Interface swaps in an antibody Fv designed against 4a-hydroxytetrahydrobiopterin dehydratase

Target, 4a-hydroxytetrahydrobiopterin dehydratase from Pseudomonadota: MTRPIKSSNINGKRLTGVELSDGLARCHAWNYDAIRGGTISRVFEFSNFRVAFAFMTQVAFAADKRAHHPEWSNTYARVEVTLTTHDVGGLSIADIEFALSIDKIFEVFIPTVRR

Starting Fv, with VH and VL each numbered sequentially: VH: QVQLVQSGAEVKKPGSSVKVSCKASGGTLSESFLSWVRQAPGQGLEWMGWIVASQEVTNYAQKFQGRVIITADESSNTAYMELNSLKSEDTAVYYCAKGERYYDSSGTLTSVKTLAIWGQGTMVTVSS VL: DIVLTQTPLSLPVSLGDQASISCRSSQSLLYSNGNNLLHWYLQKPGQSPKLLIYKASNRFSGVPDRFSGSGSGTDFTLKISRVEAEDLGVYFCSQSYNNQRITFGAGTKLELK

Modelled complex:
């Protein structure tokens, strides 16, 4: 028999227009690129590989819980993250919300004391 | 080569609106940033906003928020800038300008906001 | 909005001189990938502006090597090693930092003494 449609669109619809503009405005540190229906990217720099990997581990847990995964790379202490929603061919609310979550994760790795 | 050709000069009365067109040839507007920039006589450059046509997303300068509407028609490869409630201070040359798409050092296609390609400009004069 | 302050506003020169133009930003333009999102444009009399330098130090296609850009963060400089007549006009710096609104400096007019 027919099953309910799987949450293949769990990420919702592709954002366009005002909804996309509003979403991008919430992602201050992320760079929007018009390619592939829209992407947002951010580079994260750390003091060493161990800290970078710890950060990536936290992001991976968040990705798994959200069922939404980044395109990313790591070179020593540098982590580059790109978010887009392949099955809608662009940006969705899932990308915006995940970007904000990643920013919060990153905040715990930033020293609070100037030096 | 991508070229941007703008509509002709306009004379408008205060309180009216103007809509300037910008037609691209030799490339698509769909996945690129197209900006509108104006220049009052003897003055500097003033960014008004950009659009990404394929995603219908805009970003407007604070000064023009609520008065400017930037749109695009992908089928005609044309962008438009509409400025409402015109004042004499809106007398200016209005330019459209477009970012390029290029492959970065890792081979990834990128679209940038840097204004590499400019239209010829459209003089809009607001007078009674 | 990010404010760009150019100095000087007018730069009289003789042909063959070296010229130097400063652009200062109200906040850092250094993006997380290491790029400084500061650009330079030249507008010759009666023409549309044209891109000269992008991301602080990269010459755009067709721009002579007598033009160079430098700086990082908040302080940027455009230099012309030997001014030629075709270099006269108004130079603008501009920033395209992240998802923020694009802004321009007020311009620097390069003109003959």
């Amino acid at each position: 028999m027919t099953r309910p449609i799987k949450s293949s669109n769990i990420n919702g619809k592709r954002l366009t227009g005002v909804e996309l503009s509003d979403g991008l405005a919430r992602c201050h540190a992320w760079n929007y690129d018009a390619i592939r229906g829209g992407t947002i990217s951010r580079v994260f720099e750390f003091s060493n590989f161990r800290v970078a990997f710890a950060f990536m581990t936290q992001v991976a847990f968040a990705a798994d819980k959200r069922a939404h995964h980044p395109e990313w790379s790591n070179t020593y202490a540098r982590v580059e993250v790109t978010l887009t929603t392949h099955d809608v061919g662009g940006l969705s609310i899932a990308d915006i919300e995940f970007a904000l979550s990643i920013d919060k994760i990153f905040e715990v790795f930033i020293p609070t004391v100037r030096r | 080569q991508v070229q941007l050709v703008q509509s002709g000069a306009e004379v408008k009365k205060p309180g009216s609106s103007v809509k300037v067109s910008c037609k691209a040839s030799g490339g698509t507007l769909s996945e690129s940033f197209l900006s509108w920039v104006r220049q009052a006589p003897g003055q500097g450059l003033e960014w008004m906003g950009w659009i990404v046509a394929s995603q219908e997303v805009t970003n407007y300068a604070q000064k023009f928020q609520g008065r400017v509407i930037i749109t695009a028609d992908e089928s005609s490869n044309t962008a438009y800038m509409e400025l409402n409630s015109l004042k004499s201070e809106d007398t200016a040359v209005y330019y459209c300008a477009k970012g390029e798409r290029y492959y970065d050092s890792s081979g990834t296609l990128t679209s940038v906001k840097t204004l590499a390609i400019w239209g010829q400009g459209t003089m809009v004069t607001v007078s009674s | 909005d990010i404010v760009l302050t150019q100095t000087p506003l007018s730069l009289p020169v003789s042909l063959g001189d070296q010229a130097s133009i400063s652009c200062r930003s109200s906040q850092s333009l250094l993006y997380s990938n290491g790029n400084n999102l500061l650009h330079w444009y030249l507008q010759k009399p009666g023409q549309s502006p044209k891109l000269l330098i992008y991301k602080a130090s990269n010459r755009f296609s067709g721009v002579p090597d007598r033009f160079s850009g430098s700086g990082s963060g908040t302080d940027f400089t455009l230099k012309i090693s030997r001014v030629e007549a075709e270099d006269l006009g108004v130079y603008f710096c501009s920033q395209s930092y992240n998802n923020q609104r694009i802004t321009f400096g007020a311009g620097t007019k390069l003109e003959l003494k």

All structures and binding effects were computed rather than measured, and may be mistaken.

1. The first candidate combined VH Lys113Glu with VL Ser32Asn/Asn98Asp/Asn99Met. VH Lys113 had grazed target Asn31 and Tyr32, while the VL residues hydrogen-bonded to the target backbone: Ser32 at Val43, Asn98 at His28, and Asn99 at Leu24, Cys27, Trp30 and Tyr32. The variant showed greatly reduced predicted binding. No reliable pose emerged, so disruption of those bonds remained only a possible cause.

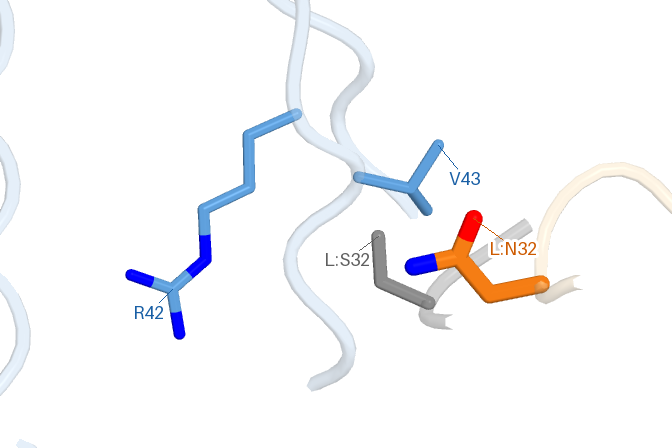
VL Ser32Asn beside target Arg42 and Val43, with the old side chain gray, the new one orange and target residues blue. Only one of the repeated predictions is pictured each time, with dashes for its possible hydrogen bonds; the text goes by what most predictions agree on, which may be fewer bonds.

2. VH Thr110Lys replaced a CDR-H3 residue that brushed target Asp33 and Ile35. The swap was predicted to be roughly neutral for affinity and was not kept. Although VH Ser111 gained a hydrogen bond to target Asp33, the lysine stayed peripheral, apparently too loosely placed to exploit that negative charge.

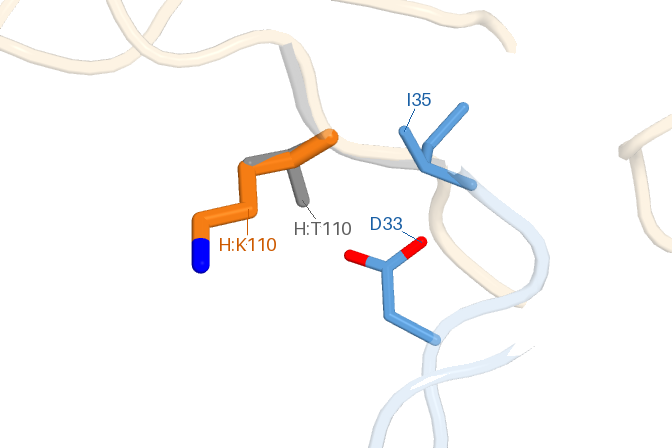
VH Thr110Lys with target Asp33 and Ile35.

3. VL Asn33Arg altered a CDR-L1 residue in faint contact with target Val43 and Arg78. When it was modeled, the complex was stabilized, and this candidate became the parent. The arginine only skimmed target Glu45, while VH Lys113 gained hydrogen bonds to target Asn31 and the Tyr32 backbone. Charge attraction and better seating of CDR-H3 may both have helped.

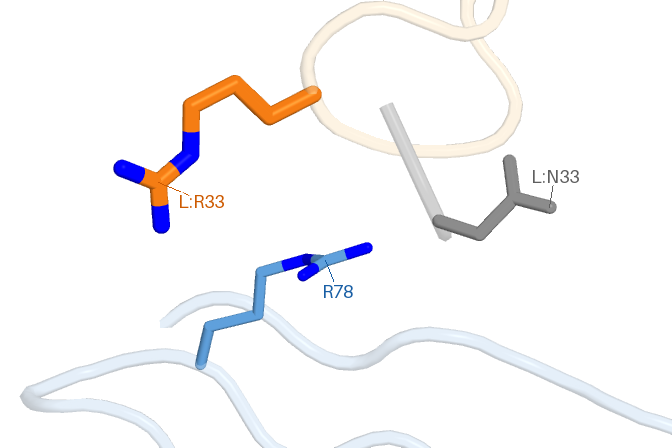
VL Asn33Arg near target Arg78, with the old binder overlaid on the new pose.

4. VH Gln55Asn shortened a CDR-H2 residue that hydrogen-bonded to target Tyr32 and the backbones of Gly17 and Ala34. The interface was predicted to bind better, and the swap was carried forward. Asparagine lost the Ala34 bond but added bonds to target Arg14 and the Gly37 backbone and rested against Leu20, suggesting that the shorter amide fitted this parent well.

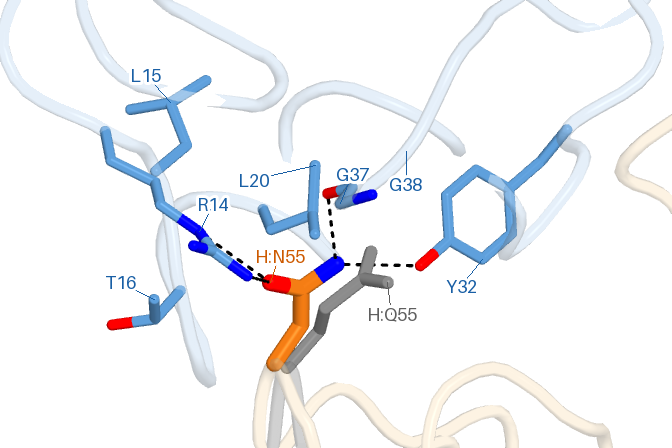
VH Gln55Asn among target Arg14, Leu20, Tyr32 and Gly37.

5. VH Asn55Gln/Arg101Tyr and VL Tyr31Phe/Ser32Arg reversed the preceding swap and changed CDR-H3 and CDR-L1. VH Arg101 had lain against target Ile35, both VL residues touched target Val43, and VL Tyr31 bonded to the target backbone at Ser41 and Arg42. Modeled engagement likely intensified, making this the parent. VH Gln55 lost the bond to target Arg14, and VH Tyr101 still met Ile35. VL Phe31 covered target Asn31, Ser41 and Val43, and its backbone and that of VL Leu30 bonded to target Arg78. VL Arg32 reached target Glu80 and hydrogen-bonded to Thr82. This broader hold on the target's strands may explain the gain, though no swap was isolated.

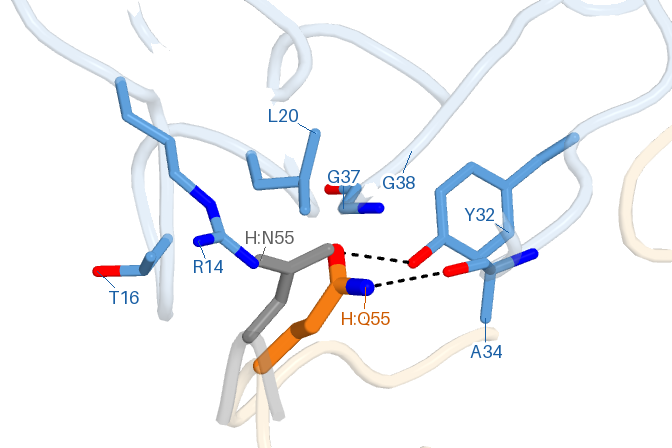
VH Asn55Gln among target Arg14, Tyr32, Ala34 and Gly37.

6. VH Val57Leu was paired with VL Phe31Arg. The valine had contacted target Leu20, Ser21 and Tyr32, and the phenylalanine Asn31, Ser41 and Val43. With both installed, the Fv was predicted to be an inferior binder, and the parent stood. Leucine additionally reached target Leu24, while arginine formed a salt bridge with Glu80 but left Val43 and Arg78. Losing the aromatic packing may have outweighed these additions.

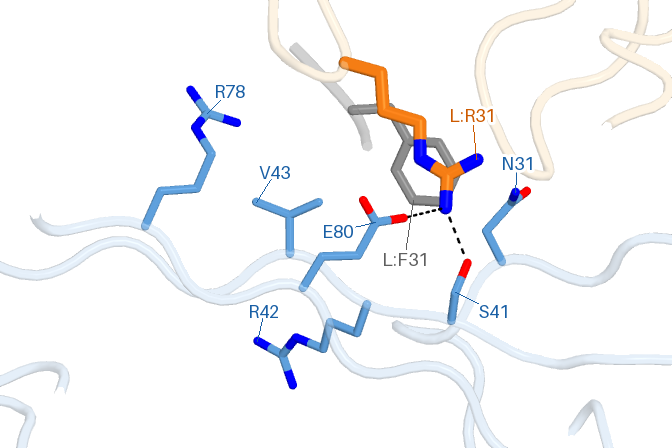
VL Phe31Arg with target Asn31, Ser41, Val43, Arg78 and Glu80.

7. VL Arg32Ser/Gln100Arg replaced the arginine touching target Ser41, Glu80 and Thr82 and a CDR-L3 glutamine that grazed target Leu24. The variant showed reduced predicted binding and was dropped. VL Arg100 lay against target His28, but VL Ser32 lost the Thr82 bond and VL Leu30 released target Arg78. Serine was probably too short to reach across the strands.

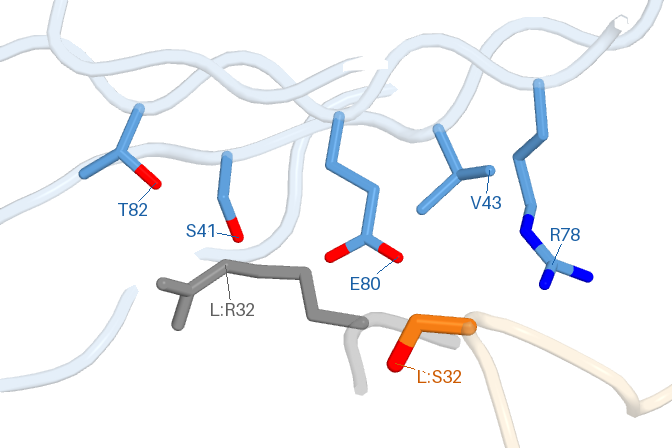
VL Arg32Ser facing target Ser41, Glu80 and Thr82.

8. VH Gly99Asp accompanied VL Ser96Thr. The CDR-H3 glycine had no persistent target contact, and the CDR-L3 serine bonded through its backbone to target Asn31. The pair enhanced predicted affinity and entered the parent. Neither position changed its contacts, so any effect was presumably indirect, perhaps through loop shape. Elsewhere, VH Lys113 gained a salt bridge with target Asp33, VH Gln55 exchanged its bond to target Tyr32 for one to Arg14, and VL Asn98 bonded to the target His28 backbone.

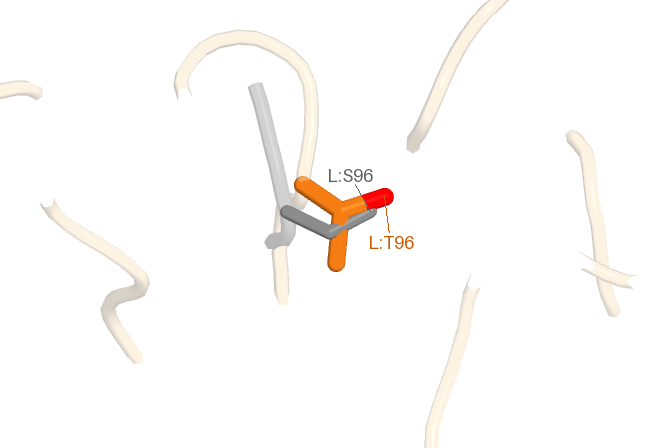
VL Ser96Thr, with no target residue near enough to be drawn.

9. VL Asn98Gly removed the side chain bonded to the target His28 backbone. When it was modeled, the complex was destabilized, and the parent was retained. Glycine made no lasting contact, and the salt bridge from VH Lys113 to target Asp33 also disappeared. The missing amide and a more flexible CDR-L3 were plausible causes.

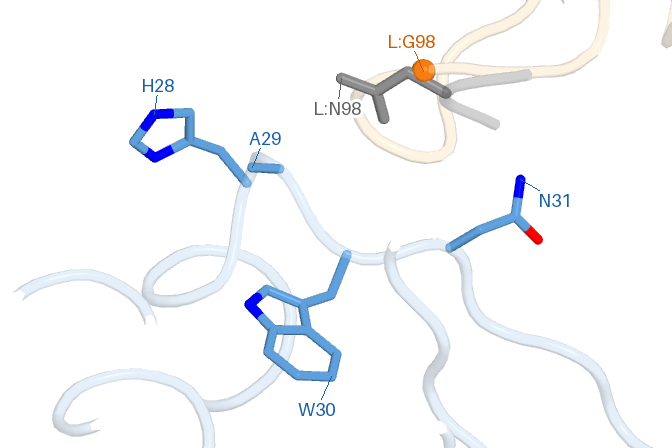
VL Asn98Gly beside target His28, Ala29, Trp30 and Asn31.

10. VL Tyr97Asn changed a CDR-L3 residue whose backbone bonded to target Asn31. The interface was predicted to bind far worse, and the swap was discarded. The asparagine hardly reached that residue, and VL Asn98 and VL Asn99 lost their bonds to target His28 and Asn31, respectively. Tyrosine may have braced the loop so that its neighbors could bond.

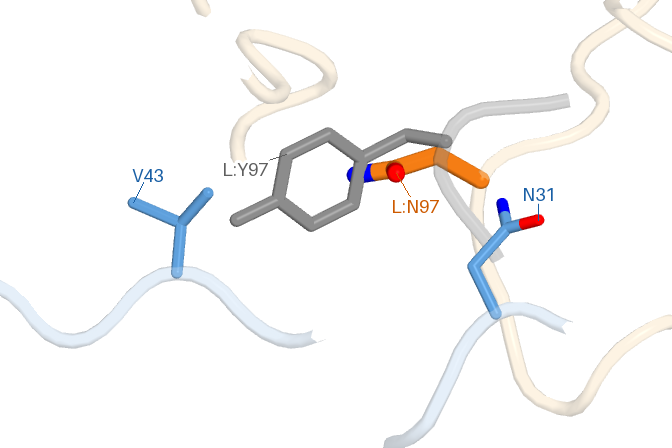
VL Tyr97Asn with target Asn31 and Val43.

11. VH Tyr101Asp/Leu109Phe was combined with VL Leu30Glu/Leu37Ile. VH Tyr101 had rested on target Ile35, which VH Leu109 brushed; VL Leu30 held target Arg78, and VL Leu37 grazed target Asn31. Modeled engagement likely faded sharply, leaving the parent in place. VH Phe109 met target Asp33, but the other three positions made no stable contact. Replacing two packing residues with acids, which are costly to strip of water, may have been responsible.

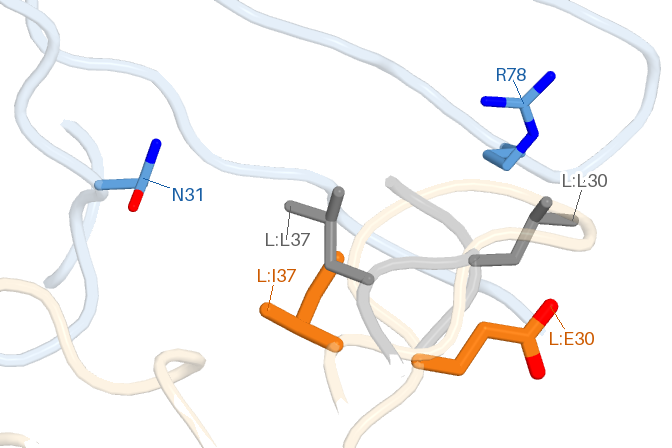
VL Leu30Glu/Leu37Ile with target Asn31 and Arg78.

12. VH Leu109Pro/Lys113Tyr replaced the leucine skimming target Ile35 and the lysine paired with target Asp33. With these installed, the Fv was predicted to be a much inferior binder and was set aside. Proline made no steady contact, while tyrosine lay against target Asp33 and bonded to the Tyr32 backbone. CDR-L3 lost bonds to target His28 and Asn31. The missing salt bridge, distortion by proline, or both could account for the decline.

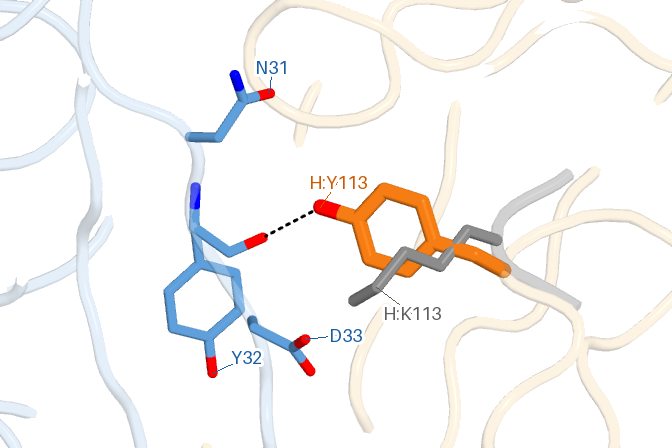
VH Lys113Tyr beside target Asn31, Tyr32 and Asp33.

13. VL Ser28Tyr/Leu30Lys/Arg33Pro/Arg101Tyr spanned CDR-L1 and CDR-L3. VL Leu30 and VL Arg101 had lain against target Arg78 and His28, while VL Ser28 and VL Arg33 grazed target Glu45 and Glu80. The variant showed greatly reduced predicted binding and was not kept. VL Pro33 touched target Arg78 and VL Tyr28 brushed target Arg114, but the other two positions disengaged. As with the earlier glutamate, a charged residue at VL 30 apparently could not replace leucine's packing, although the other swaps may have contributed.

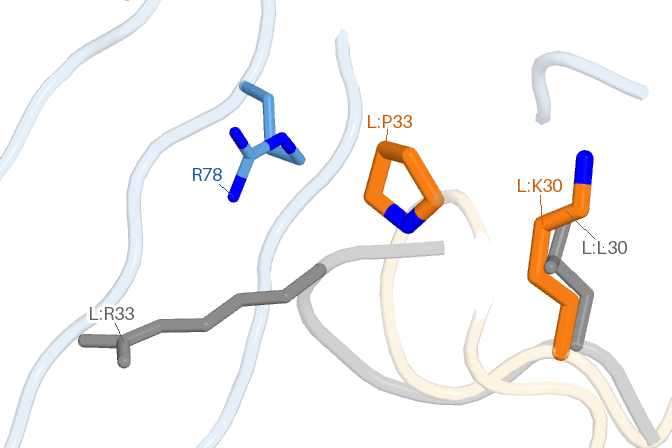
VL Leu30Lys/Arg33Pro near target Arg78, with the old binder overlaid on the new pose.

14. VL Phe31Tyr/Arg32Ser/Tyr97Phe/Gln100Arg altered the CDR-L1 pair on the target's strands, the tyrosine bonded to target Asn31, and a glutamine now bonded to the target backbone at Leu24, Cys27 and Trp30. The swaps markedly reduced predicted affinity and were rejected. The pose shifted: VL Tyr31 bonded to the target Ser41 backbone, VL Ser32 touched only target Val43, VL Phe97 lost contact, and VL Arg100 merely brushed target His28. Weakening both loops at once probably explained the loss.

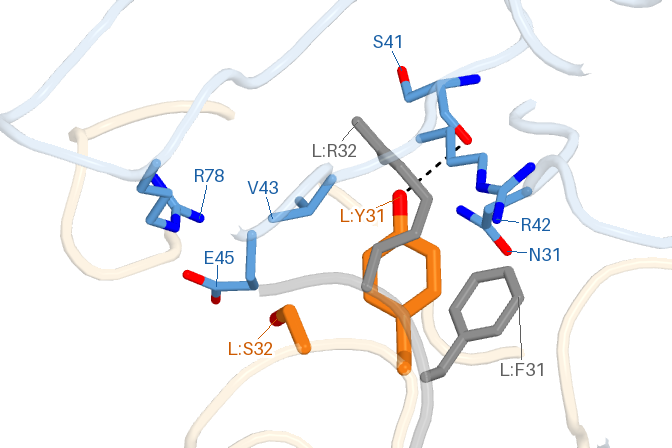
VL Phe31Tyr/Arg32Ser near target Asn31, Ser41, Val43 and Arg78, with the old binder overlaid on the new pose.

Candidate 8 was best overall and was predicted to bind far better than the start. It carried VH Gly99Asp/Arg101Tyr and VL Tyr31Phe/Ser32Arg/Asn33Arg/Ser96Thr: VH: QVQLVQSGAEVKKPGSSVKVSCKASGGTLSESFLSWVRQAPGQGLEWMGWIVASQEVTNYAQKFQGRVIITADESSNTAYMELNSLKSEDTAVYYCAKDEYYYDSSGTLTSVKTLAIWGQGTMVTVSS VL: DIVLTQTPLSLPVSLGDQASISCRSSQSLLFRRGNNLLHWYLQKPGQSPKLLIYKASNRFSGVPDRFSGSGSGTDFTLKISRVEAEDLGVYFCSQTYNNQRITFGAGTKLELK

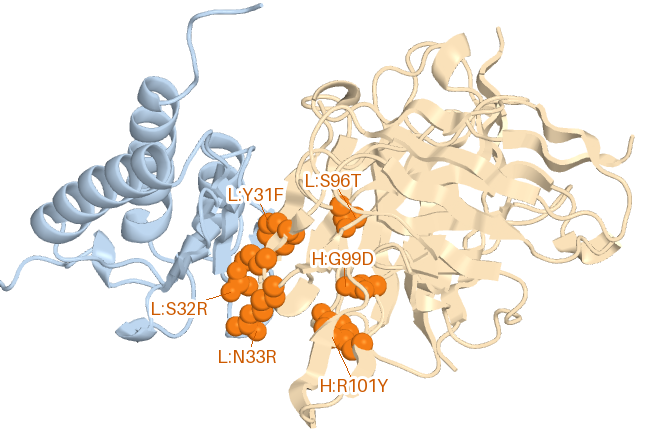
The final complex, with the target pale blue, the binder pale orange and side chains that differ from the start as orange spheres.

The predictions favored a CDR-L1 spread across the target's strands, with nonpolar VL Leu30 on target Arg78, aromatic VL Phe31 over target Asn31, Ser41 and Val43, and long, basic VL Arg32 reaching target Glu80 and Thr82. VL Arg33 helped from the edge. In CDR-L3 they favored tyrosine at VL 97 and amides at VL 98–100, which bonded along the target between Leu24 and Tyr32. Basic VH Lys113 paired with target Asp33, perhaps aided by VH Asp99 and VL Thr96. Hydrophobic VH Phe33, Trp50 and Val57 surrounded target Tyr32, VH Tyr101 covered target Ile35, and VH 55 accepted either amide, with asparagine ahead in the only direct comparison. The predictions most clearly disfavored VL Tyr97Asn and VL Asn98Gly. Combined swaps also argued against charges at VL 30 or 31, shortening VL Arg32, and replacing VL Gln100 or VH Lys113.